An arginine in a loop of the target, an HxlR family transcriptional regulator from bacteria, reaches out to meet acidic side chains on a 93-residue minibinder. Every structure and binding outcome described here is computed rather than measured.

Target sequence: MSKIAKKEPLCEEIAGKGCSLKKVLDIIGGKWKIMILCVIDYNEVVRYGQLNRAVDGITNTMLANSLKELEADGLVERKQYDEMPVRVEYNLTPKAKSLIPILLELKKWGEENL

Starting binder: MSEEKKYLVRMARALLKELKKLKEEGASGEEITSSILRILGSFPPIDFEDEENYDAYYDIMDYADYVDYSDGDQYKANKYRDAFIDFLERFLS

A model of the two together, with the target as the first chain:
Amino acid sequence: MSKIAKKEPLCEEIAGKGCSLKKVLDIIGGKWKIMILCVIDYNEVVRYGQLNRAVDGITNTMLANSLKELEADGLVERKQYDEMPVRVEYNLTPKAKSLIPILLELKKWGEENL
Amino acid sequence: MSEEKKYLVRMARALLKELKKLKEEGASGEEITSSILRILGSFPPIDFEDEENYDAYYDIMDYADYVDYSDGDQYKANKYRDAFIDFLERFLS
């Protein structure tokens, strides 16, 4: 068996093409987004106030901004109902659901090393 | 009155007072959103045991979300501002 000798880098910015790992960090990076995704995944569908209660220490401003960014990046869907009293629900997109097993591996690493 | 209800009443009164002031001033959707989020930030989340209080809290939070998502559309922002005022008045009556 012959192996390619060249080491594969985790980040390929050397070629000036951008790095997929960096792009992932741009989307889920920051203090709150991973926790928001985890809460939505666990509950399948959540209301805004459920996230505010569940994500420890998040301010309303940070929650609102984080949700808008997650929606813009295609990780969260917002459903607004035409009813009174109002109702809004958030759920993960298929794109975000595919990320959850990877986040679970990061969680395992954290439990073993931190 | 229960501690959960006292908490909600204080929150609702603060929001209602501010929303009425902003309506009289003709405040922009961005100004309304900013004021709502500032007021909500002064009310740390609590655990609810009473189902009616639980529901009222989530309704209040969803109204805040609706105003915020007005997409800079002043007509929608005013519509949801007024709906929020009506809800809070009924809640406090």

That arginine, Arg47, pairs with Asp59 and Asp62 on the binder's third helix. The same helix runs past the target's Gly49 and Arg53, its Pro85 to Val88 stretch, and its Lys68.

Problem: Relative to the start, would Y63M/Y69W, both in helix 3, be expected to raise or lower binding?

Solution: Lower it, most likely. Binder Tyr63 rests on target Pro85 and Val86, while binder Tyr69 lies against target Lys68 and Arg78 and hydrogen-bonds to Glu71. The variant cannot be placed reliably, and neither swap can be blamed alone.

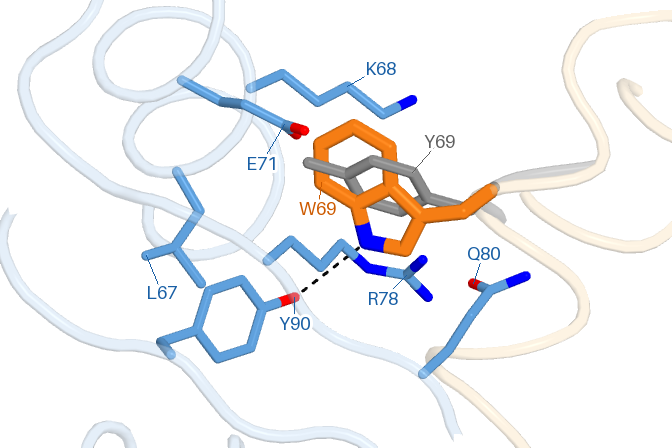
Y69W near target Lys68, Glu71 and Arg78, with the old side chain gray, the new one orange and target residues blue. Only one of the repeated predictions is pictured each time, with dashes for its possible hydrogen bonds; only those that persist from model to model count as bonds in the text.

Problem: Is binding gained or reduced with M61Q, in helix 3?

Solution: Neither; it is predicted to be about unchanged. Glutamine keeps methionine's contact with target Gly49 and trades packing on Tyr48 for a hydrogen bond to Asn60. Binder Ile46 also loses its backbone bond to target Arg53. Gains and losses may cancel, and the start is retained.

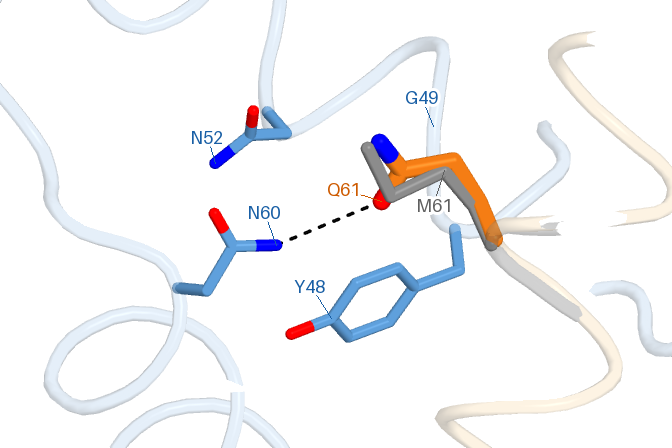
M61Q beside target Tyr48, Gly49 and Asn60.

Problem: What does Y69D do to the interaction with the target?

Solution: It loosens the predicted interaction greatly, leaving no dependable binding arrangement. Aspartate lacks the ring that lies against target Lys68 and Arg78, and its negative charge may repel Glu71.

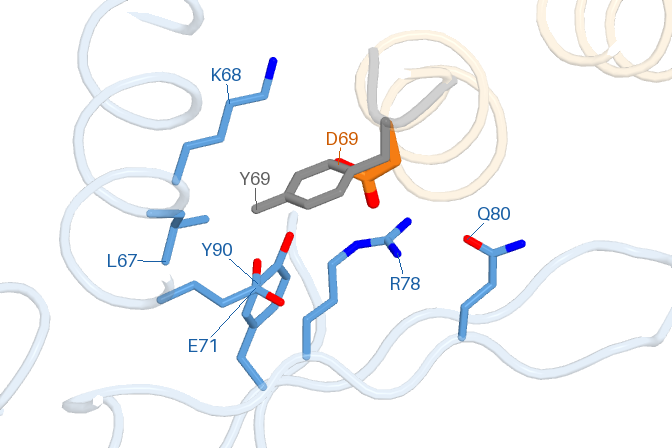
Y69D laid onto the earlier design's pose, near target Lys68, Glu71 and Arg78.

Problem: What happens to binding in the Y58L variant?

Solution: It likely goes up sharply, making this the best design so far. Tyrosine at this helix 3 position touches target Arg47, Gly49, Gln50 and Arg53, hydrogen-bonding to the last. Leucine touches just Arg47 and Gly49. Lost contacts do not explain a gain, but a smaller side chain may seat the helix better against the glycine.

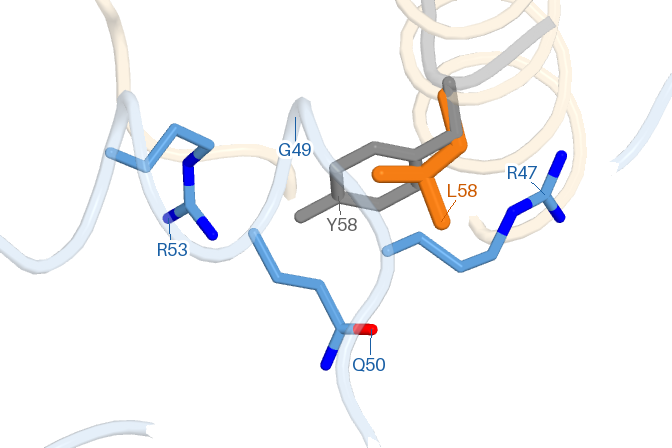
Y58L among target Arg47, Gly49, Gln50 and Arg53.

Problem: Relative to the best design so far, would Y63A be expected to raise or lower binding?

Solution: Lower it, most likely. Tyrosine leans on target Val86, which alanine hardly reaches, and binder Tyr66 loses its hold on target Arg87. The ring probably helps steady this target loop.

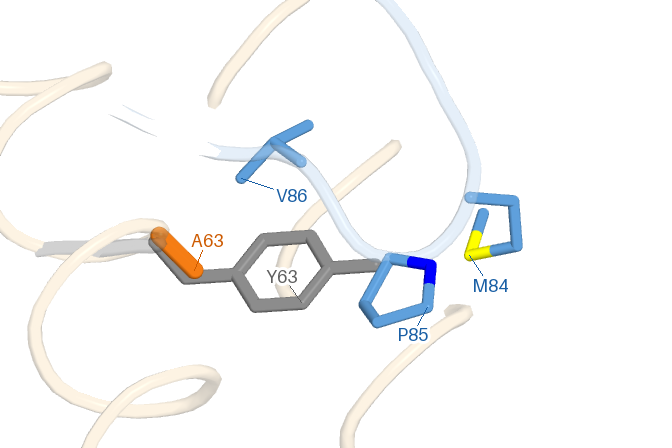
Y63A facing target Met84, Pro85 and Val86.

Problem: Is binding gained or reduced with L40H/P45R, in helix 2 and the following loop?

Solution: Greatly reduced, by prediction. Histidine preserves leucine's contacts with target Asn60. Arginine replaces proline's packing on target Asn52 and Arg53 with hydrogen bonds to the backbone of Asn52 and Ile58. Losing proline's rigidity or adding positive charge near Arg53 could hurt, though neither swap is tested alone.

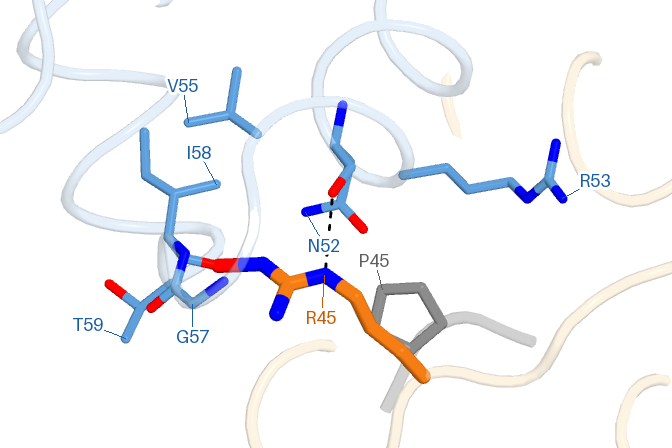
P45R near target Asn52, Arg53 and Ile58.

Problem: What does D68N, in helix 3, do to the interaction?

Solution: Nothing notable; the modelled interaction holds, and the swap is not kept. The salt bridge to target Lys68 gives way to side-chain and backbone hydrogen bonds with that lysine, suggesting that charge here is dispensable.

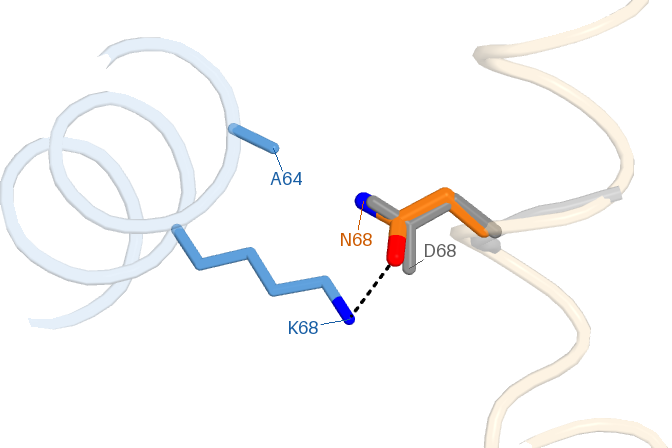
D68N beside target Ala64 and Lys68.

Problem: What happens to binding in the Y57R/D59P variant?

Solution: It likely goes down steeply. Binder Arg57 still hydrogen-bonds to target Asn52 and adds a bond to the Gly49 backbone, but loses tyrosine's packing on Gly49 and Arg53. Binder Pro59 gives up the salt bridge to target Arg47 and may distort helix 3. Either swap could be responsible.

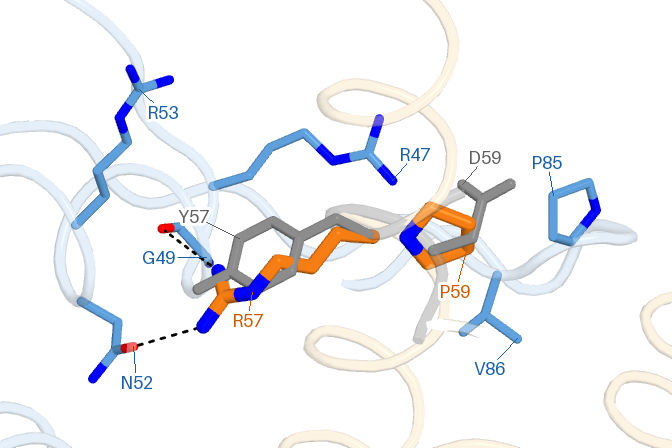
Y57R/D59P with target Arg47, Gly49, Asn52, Arg53 and Pro85.

Problem: Would Y66A, in helix 3, be expected to raise or lower binding?

Solution: Raise it, most likely, and it joins Y58L in the best design so far. Tyrosine contacts target Gln80 and Val86 through Val88 and bonds to the backbone of Tyr81 and Arg87, whereas alanine only grazes Arg78 and Gln80. However, binder Tyr63 now bonds to the target's Val86 backbone, binder Asp65 packs against target Tyr90, and binder Asp71 pairs with target Lys68. Removing bulk may let these neighbors settle.

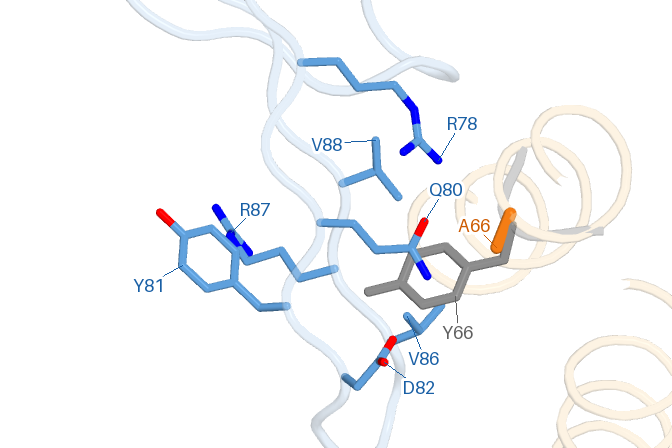
Y66A near target Arg78, Gln80, Val86 and Arg87.

Problem: Is binding gained or reduced with L58Y?

Solution: Reduced, by a large predicted margin. Tyrosine keeps leucine's contacts with target Arg47, Gly49 and Gln50 and regains its hydrogen bond to Arg53. Again, fit seems to matter more than added contacts.

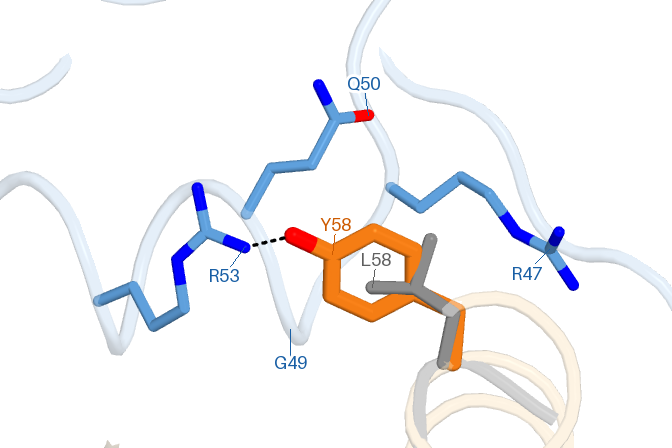
L58Y among target Arg47, Gly49, Gln50 and Arg53.

Problem: What does P45Y/L58W do to the interaction?

Solution: It loosens the computed interaction markedly. Binder Tyr45 touches target Arg53 as proline does, but tryptophan loses target Gly49, and binder Met61 slips off target Asn52. This fits a size limit at position 58, although the loop swap may contribute.

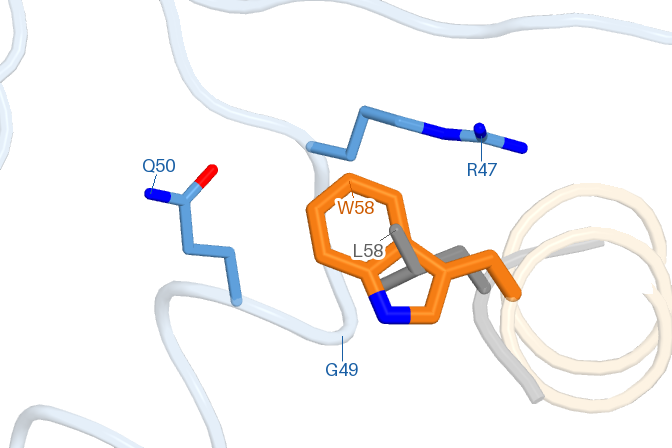
L58W against target Arg47, Gly49 and Gln50.

Problem: What happens to binding in the M61V/D68N variant?

Solution: It likely goes down. Valine keeps target Tyr48 but falls short of Gly49 and Asn52, while asparagine forfeits the salt bridge to target Lys68. The earlier neutral result for D68N casts suspicion on the short, branched valine, but it comes from a different background.

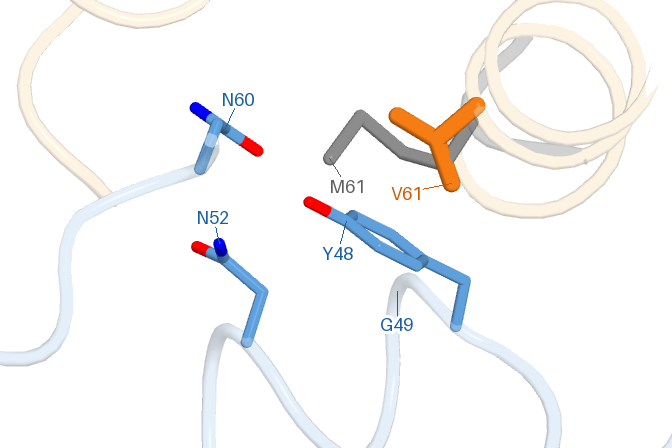
M61V beside target Tyr48, Gly49 and Asn52.

Problem: Would D55E, in helix 3, be expected to raise or lower binding?

Solution: Neither; it would likely leave binding unchanged, and the best design so far stands. Aspartate makes no lasting contact, while the longer glutamate reaches target Arg47 and Arg87. Such salt bridges may barely repay the cost of shedding water.

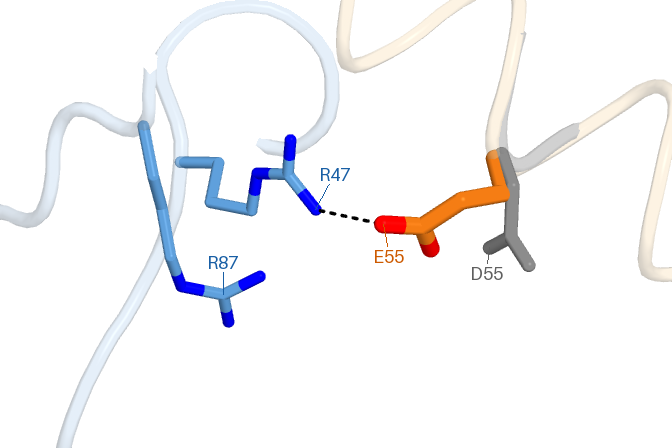
D55E with target Arg47 and Arg87.

Problem: Is binding gained or reduced with D71E, in the loop after helix 3?

Solution: Neither; predicted binding is about the same, and aspartate stays. Both acids pair with target Lys68, so the extra length seems to add little.

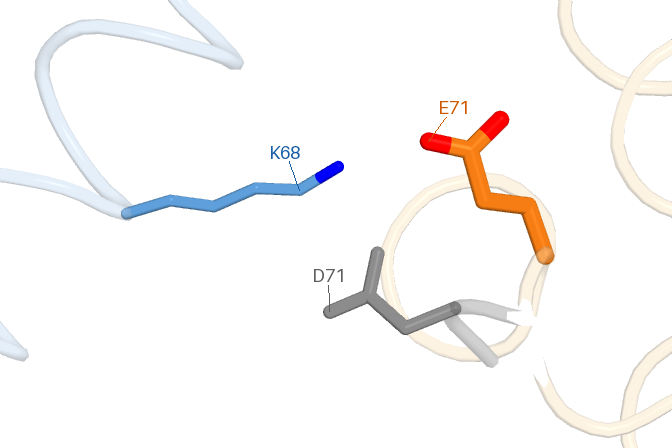
D71E beside target Lys68.

Problem: What does Y54Q, in helix 3, do to the interaction?

Solution: Nothing notable; the interaction is expected to hold, and tyrosine stays. Ring packing against target Arg53 becomes a hydrogen bond to it, apparently an even trade.

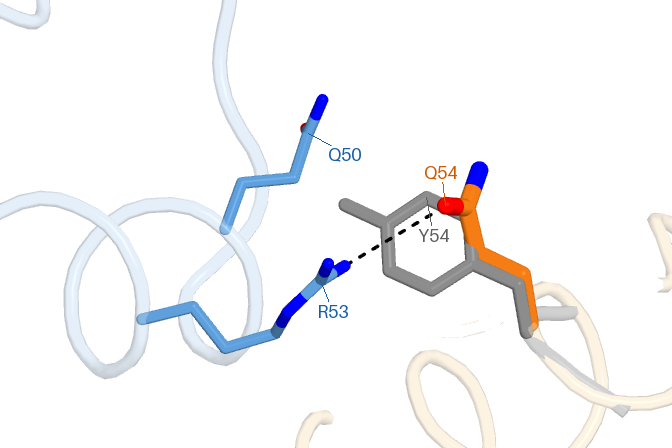
Y54Q near target Gln50 and Arg53.

Problem: What happens to binding in the D62Y variant?

Solution: It likely goes down drastically. In mid-helix 3, binder Asp62 pairs with target Arg47, nestles against Val86 through Val88, and hydrogen-bonds to the Val88 backbone. A bulky, neutral ring probably cannot fill that role, and the variant finds no convincing placement.

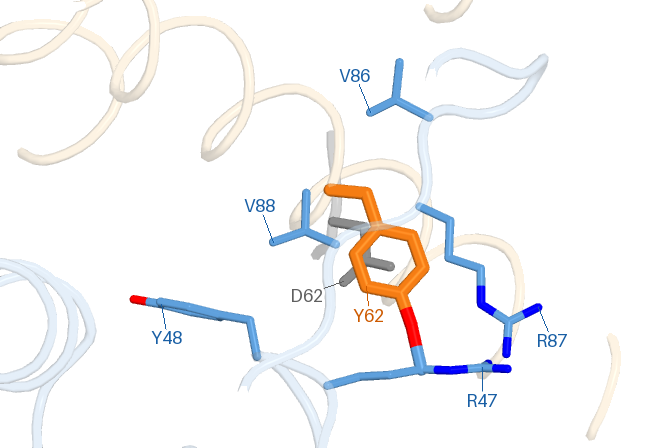
D62Y among target Arg47, Val86, Arg87 and Val88.

Problem: Would D55E/D68I be expected to raise or lower binding?

Solution: Raise it, most likely, and both swaps are kept. Binder Glu55 pairs with target Arg47, while binder Ile68 loses the salt bridge to target Lys68 but retains its backbone hydrogen bond. Since D55E alone changes little, the gain appears to need isoleucine, by itself or in combination. The contacts do not show why.

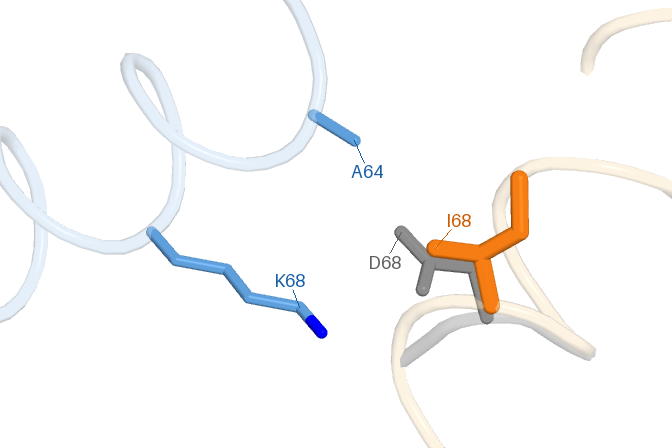
D68I beside target Ala64 and Lys68.

The best design overall carries D55E/Y58L/Y66A/D68I and is predicted to bind far better than the start: MSEEKKYLVRMARALLKELKKLKEEGASGEEITSSILRILGSFPPIDFEDEENYEAYLDIMDYADAVIYSDGDQYKANKYRDAFIDFLERFLS

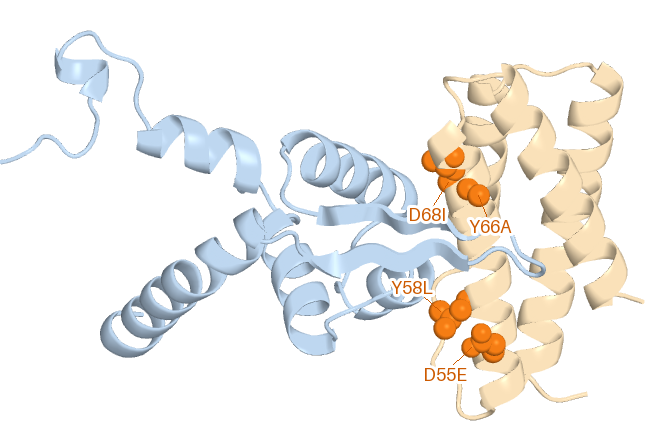
The whole final complex, with the target pale blue, the binder pale orange and side chains that differ from the start as orange spheres.

The predictions favor an acidic third helix facing this target's basic residues. At its center is binder Asp62, which engages target Arg47 and the Val88 backbone. Binder Asp59 also pairs with target Arg47, and binder Asp65 with target Arg78. Around these acids, the favored binder has a compact hydrophobic leucine at 58, a small alanine at 66, and tyrosines at 57, 63 and 69. Position 61 accepts a long, flexible methionine or glutamine, 54 tyrosine or glutamine, and 71 either acid. Position 68 needs no charge, and isoleucine there is favored alongside glutamate at 55.

The predictions argue against tyrosine at binder positions 58, 62 and 66, alanine at 63 and aspartate at 69. Replacing binder Pro45, or placing arginine at 57, proline at 59 or valine at 61, also looks risky, though that evidence comes only from paired swaps.